A nanobody against a DUF4351 domain-containing protein

A glutamate projecting from a helix, with CDR1 and CDR2 of the nanobody gathered around it, was the most distinctive residue of this site. The target was a DUF4351 domain-containing protein from Nostocales, possibly just one domain of it. All structures here, and every gain, loss or neutral effect, were computational estimates rather than measurements.

Target sequence: MKESVIYQDIVQKEAFKLISRLIKRRFGDIDESLVEQIRNLSAEQLEKLGEELLDFSEIADLVAWVEQQKEEK

Starting nanobody: QVQLVESGGALVQPGGSLRLSCAASGFTSRLLADSWYRQAPGKEREWVAAINRSGSITSYEDSVKGRFTISRDDARNTVYLQMNSLKPEDTAVYYCARIERVRGPTVTYWGQGTQVTVSS

Co-folded model of the target and the binder:
Amino acid sequence: MKESVIYQDIVQKEAFKLISRLIKRRFGDIDESLVEQIRNLSAEQLEKLGEELLDFSEIADLVAWVEQQKEEK
Amino acid sequence: QVQLVESGGALVQPGGSLRLSCAASGFTSRLLADSWYRQAPGKEREWVAAINRSGSITSYEDSVKGRFTISRDDARNTVYLQMNSLKPEDTAVYYCARIERVRGPTVTYWGQGTQVTVSS
């Protein structure tokens, strides 16, 4: 259980690193308030974000997408 | 019928300030984000600022950071753009936009724009 939680945390942090690189490549640096919200996403949510990122036109689409995730608990 | 109506555009001198308003009406779906865009003559429309439903996320295009502030008054269903230290390059038609979740897909709605001119 404890080791499973640690493993899940590592997976989430690696997903966040990859997504951050993709976002930076697509949109450049983004505001810290948005970075913090993305950092708090699960590994599953980050993977889905990676799939949808190519469909975003502007940073406003990313803001909307992150807000939408707040209902999925 | 959904509607976004921008107001507050004006002629101002360099260094001046202006507050744009975007009144929203008729929206019944789930609000995800509000934003401002601008389009200068002969240029493509560019994103300026965004705010999420709760206000916990605000984001700005690099050239306006520190000068512009996006906010929303939920009681008045109105989005604002406070523009300080205005420069001639800020001259544009400013549009507000709203992204909602409508039954499944997201939909972006646009206002008709308000003219901001920064000139001596």
């Amino acid at each position: 259980m404890k080791e499973s939680v640690i493993y899940q945390d590592i997976v989430q942090k690696e997903a966040f690193k990859l997504i951050s690189r993709l976002i930076k490549r697509r949109f450049g640096d983004i505001d810290e308030s948005l970075v913090e919200q993305i950092r708090n996403l699960s590994a599953e949510q980050l993977e889905k974000l990676g799939e949808e990122l190519l469909d975003f036109s502007e940073i406003a689409d990313l803001v909307a997408w992150v807000e939408q995730q707040k209902e999925e608990k | 019928q959904v509607q976004l109506v921008e107001s507050g555009g004006a002629l101002v001198q360099p260094g001046g300030s202006l507050r744009l308003s975007c009144a929203a009406s008729g929206f019944t779906s789930r609000l995800l984000a509000d934003s401002w865009y601008r389009q200068a003559p002969g240029k493509e429309r560019e994103w300026v600022a965004a705010i999420n439903r709760s206000g916990s996320i605000t984001s700005y295009e690099d050239s306006v950071k520190g000068r512009f502030t996006i906010s929303r008054d939920d009681a008045r269903n109105t989005v604002y753009l406070q523009m300080n230290s205005l420069k001639p390059e800020d001259t544009a038609v400013y549009y507000c936009a709203r992204i909602e979740r409508v039954r499944g897909p997201t939909v972006t709605y646009w206002g008709q724009g308000t003219q901001v001119t920064v000139s001596s």

Numbering runs sequentially along each chain and follows no antibody scheme. The glutamate was target E67, on a helix that also presented A60, V63, A64 and Q68, with the stretch from D31 to Q37 alongside. Each step was compared with the best design so far, called the reference.

The first step was I99R in CDR3, where the isoleucine rested against target A60 and A64. Predicted binding was stronger, and the variant became the reference. The arginine kept those contacts and added salt bridges to target E58 and D61, probably because its long stem could cover the alanines while its charged tip reached the acids. Elsewhere, binder Y37 and T106 gained hydrogen bonds to target E58 and Q68, binder S56 switched from target K70 to Q37, and binder K65 lost its salt bridge to target D31.

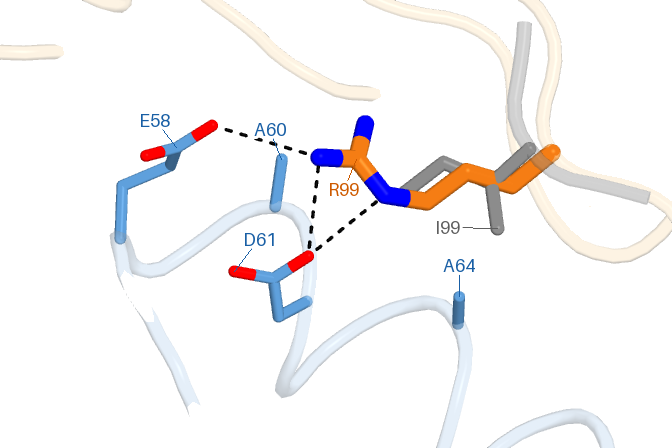
I99R beside target E58, A60, D61 and A64, with the old side chain in gray, the new one in orange and target residues in blue. The close-ups each come from a single predicted structure, whose polar contacts are dashed; a bond that most other predictions lack is treated as absent in the text.

S54Y replaced a CDR2 serine that only grazed target E67 and K70. The calculation strongly disfavored it. The tyrosine lay against E67, but the hydrogen bond from binder S56 to target Q37 disappeared, suggesting that the loop shifted to accommodate the ring.

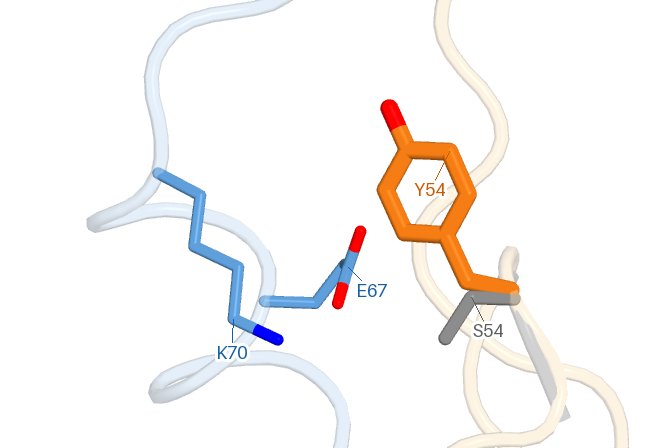
S54Y with target E67 and K70.

Next came I57Y/R101K. In CDR2, I57 sat among target L34, Q37 and V63, while R101 in CDR3 leaned on target Q68. The pair was expected to reduce affinity sharply. The lysine still touched Q68, but the tyrosine traded V63 for target S33, and binder S56, T58 and S59 lost their hydrogen bonds to target Q37, S33 and D31. An oversized ring prying this strand away would explain that, although neither substitution was tested alone.

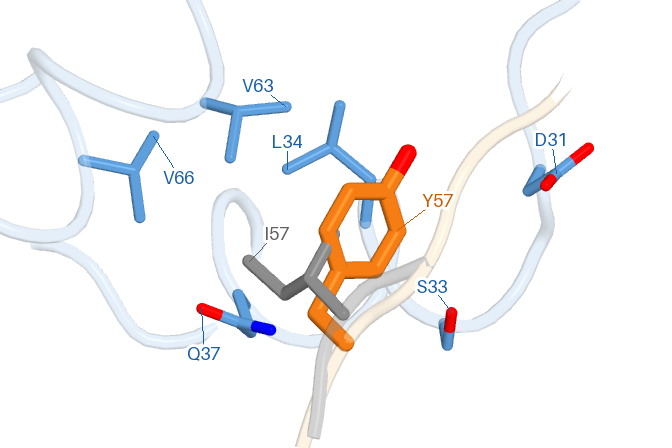
I57Y among target D31, S33, L34, Q37, V63 and V66.

I51L/I57L turned two CDR2 isoleucines into leucines, the first marginally in contact with target V63 and the second seated against L34, Q37 and V63. Predicted binding was much weaker. Binder L51 remained marginal, while L57, like the tyrosine before it, left V63 for target S33. Hydrogen bonds from binder N52, S56 and T58 were lost. Shape may therefore matter as much as size at position 57, though position 51 could have contributed.

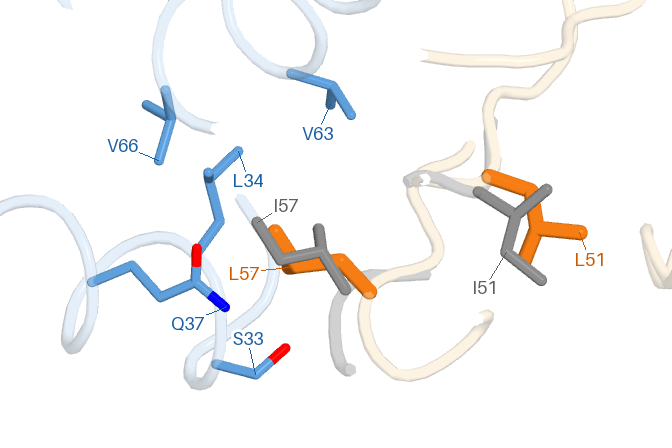
I51L/I57L with target S33, L34, Q37, V63 and V66.

In CDR1, R30Y/L32S removed an arginine that paired with target E71 and bonded to the backbone of E67, along with a leucine lying across target A64, E67 and Q68. The predicted effect was strongly negative. The variant could not be placed reliably on the target, so its contacts were unknown. Giving up a charge pair and a nonpolar surface together was a plausible cause.

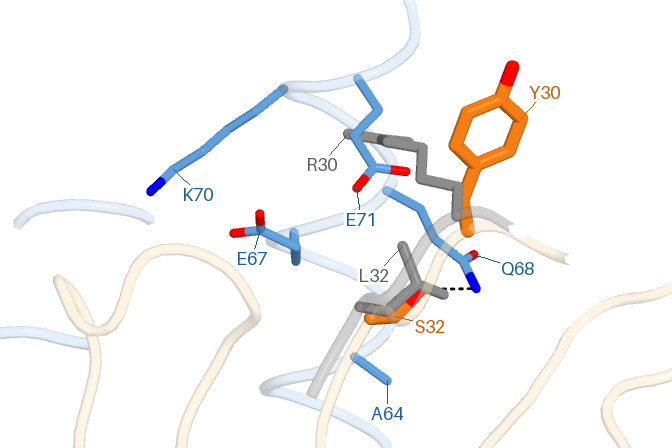
R30Y/L32S near target A64, E67, Q68, K70 and E71.

I51F enlarged the isoleucine at the fringe of target V63. This was computed to be unfavorable. The phenylalanine made no consistent contact with the target, although binder R53 gained a salt bridge to target E67, and binder S54 and S56 gained hydrogen bonds to target K70. The contacts did not explain the loss; the ring may have disturbed the nanobody's own packing.

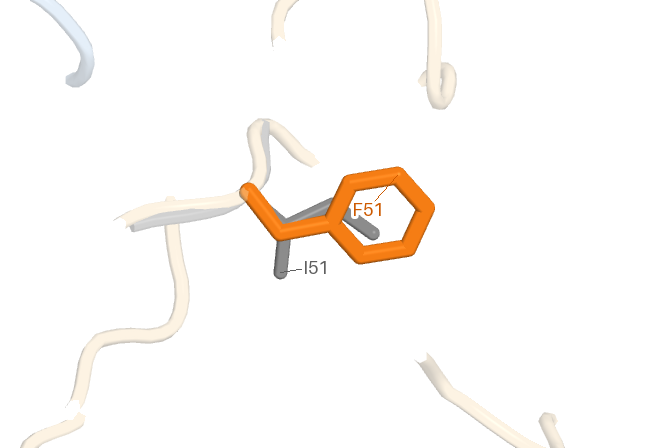
I51F, with no target residue near enough to be drawn.

R99T exchanged the arginine that bridged to target E58 and D61 and covered A60 and A64. Predicted binding became far weaker. Threonine reached only A64, binder Y37 lost its hold on E58, and binder T106 lost its bond to target Q68. A new salt bridge from binder R53 to target E67 apparently could not make up for the missing length and charge.

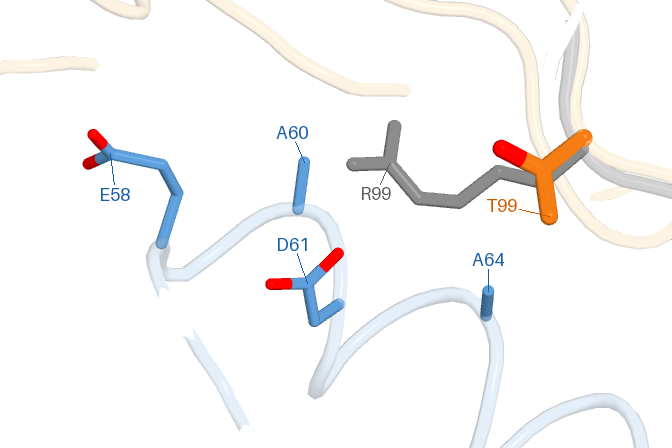
R99T with target E58, A60, D61 and A64.

L32Y put an aromatic ring where the CDR1 leucine met target A64, E67 and Q68. It was computed to be highly unfavorable. No dependable model of the complex emerged, so it was only an inference that tyrosine was too bulky to sit so close to the helix.

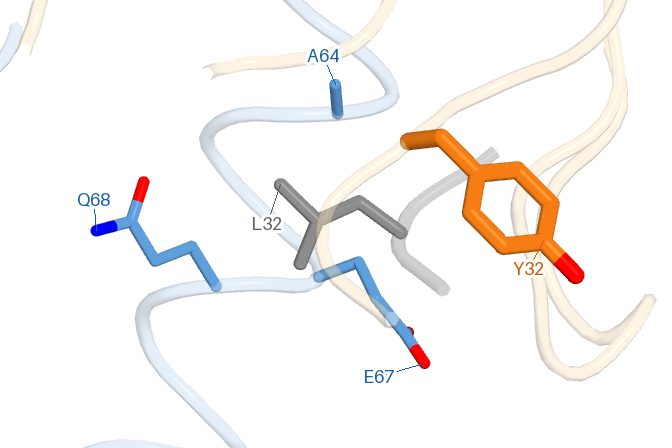
L32Y with target A64, E67 and Q68.

With R99W, the arginine spanning target E58, A60, D61 and A64 became a tryptophan. The substitution was expected to reduce affinity greatly. The indole covered both alanines and donated a hydrogen bond to D61, but the salt bridges were gone and binder W47 no longer touched E58. Since both a small and a large neutral residue had fared poorly, positive charge seemed to be what this position needed.

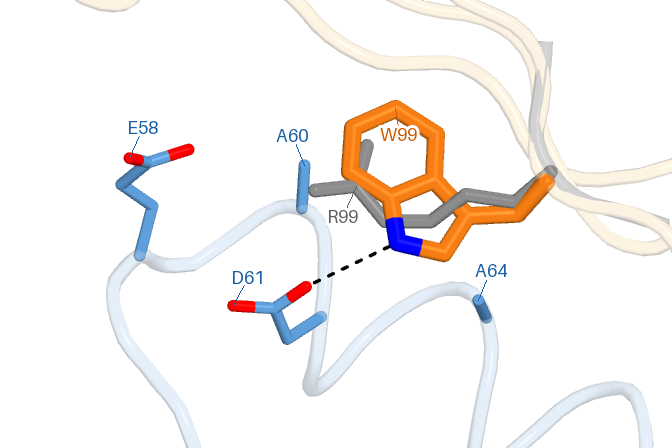
R99W with target E58, A60, D61 and A64.

S54R changed the serine lying at the edge of target E67 and K70. The predicted effect was neutral, and the reference was retained. The arginine touched both residues and formed a salt bridge with E67, but also brought its positive charge close to K70. Attraction and repulsion may have roughly cancelled.

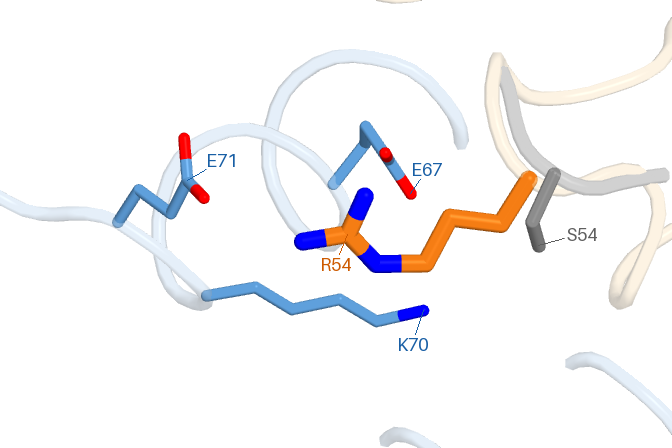
S54R with target E67, K70 and E71.

N52H replaced the CDR2 asparagine that lay against target E67 and hydrogen-bonded to it. It was heavily disfavored by the calculation, and the binding geometry was left uncertain. Histidine can also donate a hydrogen bond, but its larger ring perhaps could not do so from the space the amide had occupied.

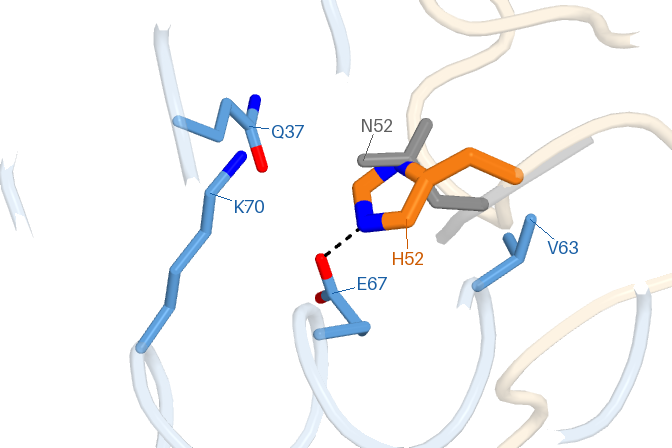
N52H with target Q37, V63, E67 and K70.

R53L/I57V altered an arginine resting on target E67 and the isoleucine contacting target L34, Q37 and V63. The predicted effect was large and negative. Without a trustworthy placement, no new contacts could be assigned. Valine may have underfilled the space between the helices, or leucine may have suited the acidic surface poorly, and this step could not separate the two.

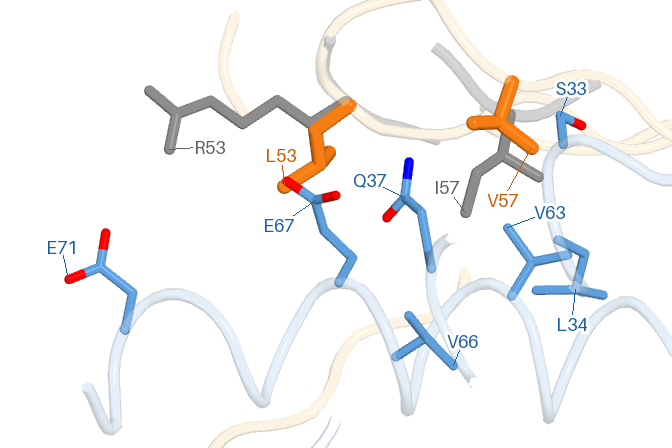
R53L/I57V laid onto the earlier design's pose, with target L34, Q37, V63, E67 and their neighbors.

A33T added a branch to the CDR1 alanine facing target A64. Predicted binding was weaker. The threonine touched target V63 as well as A64, but binder S56 lost its bond to target Q37 and binder S59 its packing against target D31. Extra bulk near the center of the interface probably loosened the edge.

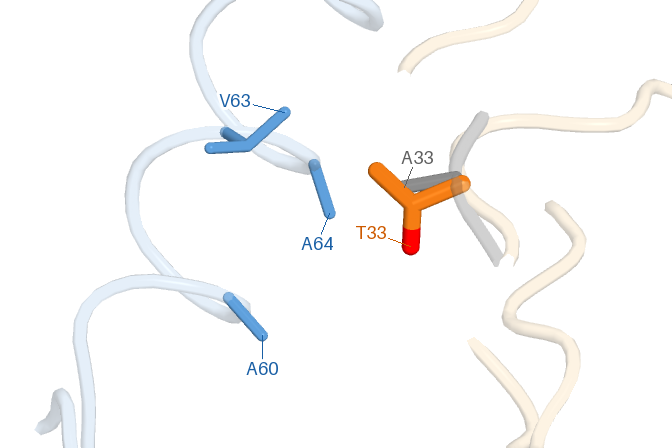
A33T with target A60, V63 and A64.

P105R replaced a CDR3 proline that had no persistent contact with the target. The calculation favored it, and it joined R99 in the reference. The arginine found no stable partner either, but binder R101 gained a hydrogen bond to target Q68. The benefit was presumably indirect, from a freer loop backbone or from added positive charge near an acidic target.

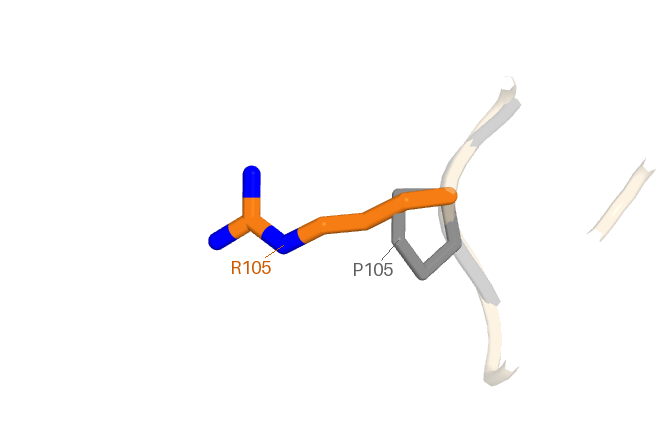
P105R, with no target residue near enough to be drawn.

R99N/R101T shortened two CDR3 arginines, one paired with target E58 and D61 and the other bonded to target Q68. Together they were computed to be very unfavorable. The asparagine touched only target A64, and the threonine hardly reached Q68. Binder Y37 also lost its bond to E58, and binder N52 its packing on target E67. This fitted the earlier results at position 99, though the share due to position 101 was unknown.

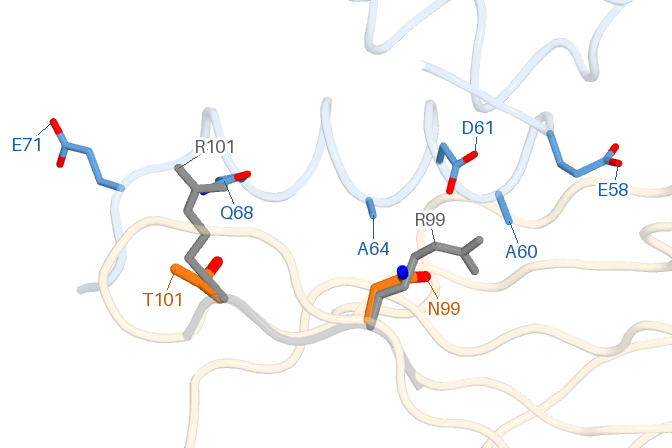
R99N/R101T with target E58, A60, D61, A64, Q68 and E71.

S35W introduced a tryptophan where a CDR1 serine just brushed target A60. Predicted binding was much weaker. The ring lay against A60 and target E58 and hydrogen-bonded to the latter, and binder R99 gained packing on target D61. However, framework Y37 lost contact with E58 and framework W47 with A60. The tryptophan seemed to have won its contacts by displacing better ones.

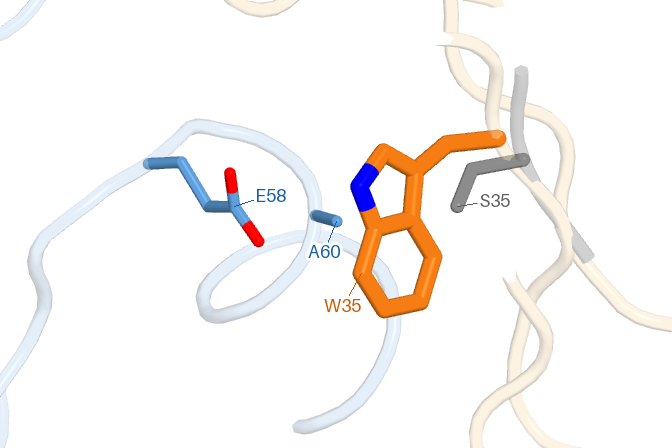
S35W with target E58 and A60.

R53K/S54D changed adjacent CDR2 residues, the arginine against target E67 and the serine skirting E67 and K70. The pair was expected to enhance affinity, and both substitutions were carried forward. The lysine kept the E67 contact, while the aspartate formed a salt bridge with K70 despite lying near the like charge of E67. Binder R30 gained a bond to the K70 backbone and stopped packing on target E71. The new charge pair was a likely contributor, perhaps with the neighboring lysine easing the repulsion, but neither substitution was isolated.

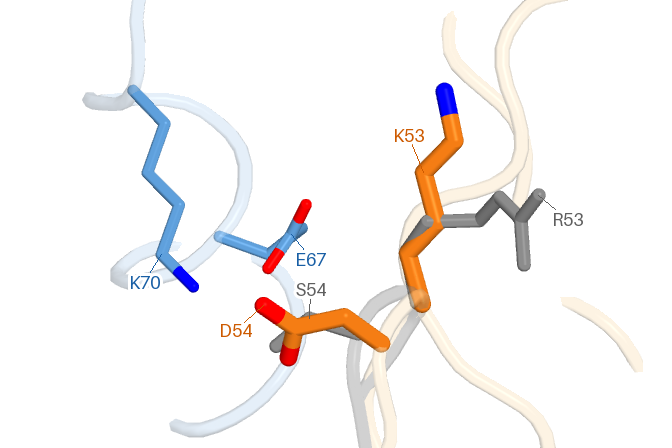
R53K/S54D with target E67 and K70.

T58Q replaced a CDR2 threonine linked to target S33 by a backbone hydrogen bond. Predicted binding was essentially unchanged, so the reference kept its threonine. Glutamine preserved the bond, as would be expected if the side chain took little part in it.

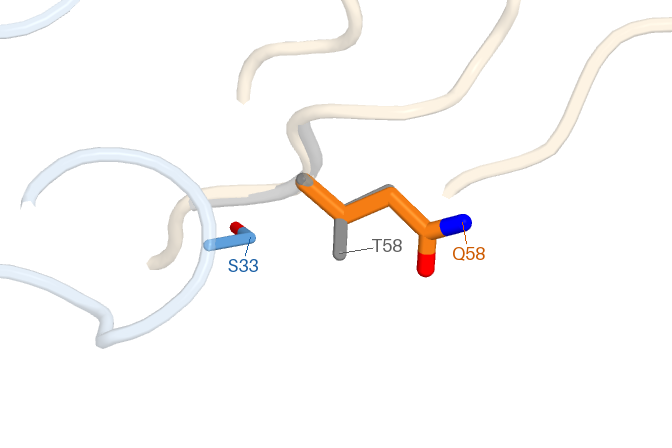
T58Q with target S33.

The best design overall carried R53K/S54D/I99R/P105R. Its predicted binding was much stronger than that of the starting nanobody, and its interface was modelled with confidence.

Final nanobody: QVQLVESGGALVQPGGSLRLSCAASGFTSRLLADSWYRQAPGKEREWVAAINKDGSITSYEDSVKGRFTISRDDARNTVYLQMNSLKPEDTAVYYCARRERVRGRTVTYWGQGTQVTVSS

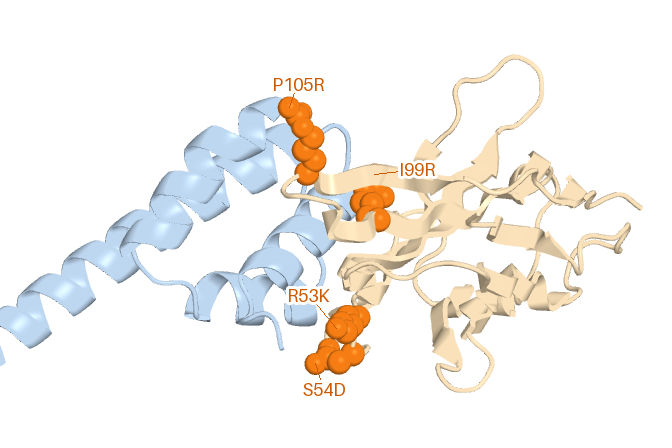
The final complex, with the target in pale blue, the nanobody in pale orange and the side chains of R53K/S54D/I99R/P105R as orange spheres.

Taken together, the predictions favored a binder that fitted closely over target A60, V63 and A64 and matched the charges around them. The clearest preference was for arginine at binder position 99, reaching target E58 and D61, with framework Y37 and W47 alongside. In CDR2 they favored asparagine at 52 against target E67, the K53/D54 pair facing target E67 and K70, and probably isoleucine at 57 between target L34 and V63, with binder residues 56 to 60 hydrogen-bonded along target Q37, S33 and D31. Leucine at 32 and alanine at 33 suited CDR1. The best design also held arginines at 30 and 101 near the end of the target helix, though neither was varied alone, and one at 105 that appeared to help indirectly. The calculations argued against neutral residues at 99, against added bulk at 32, 33, 35, 51 or 52, and against tyrosine at 54. Larger side chains often made new contacts, but tended to do so at the expense of those already in place.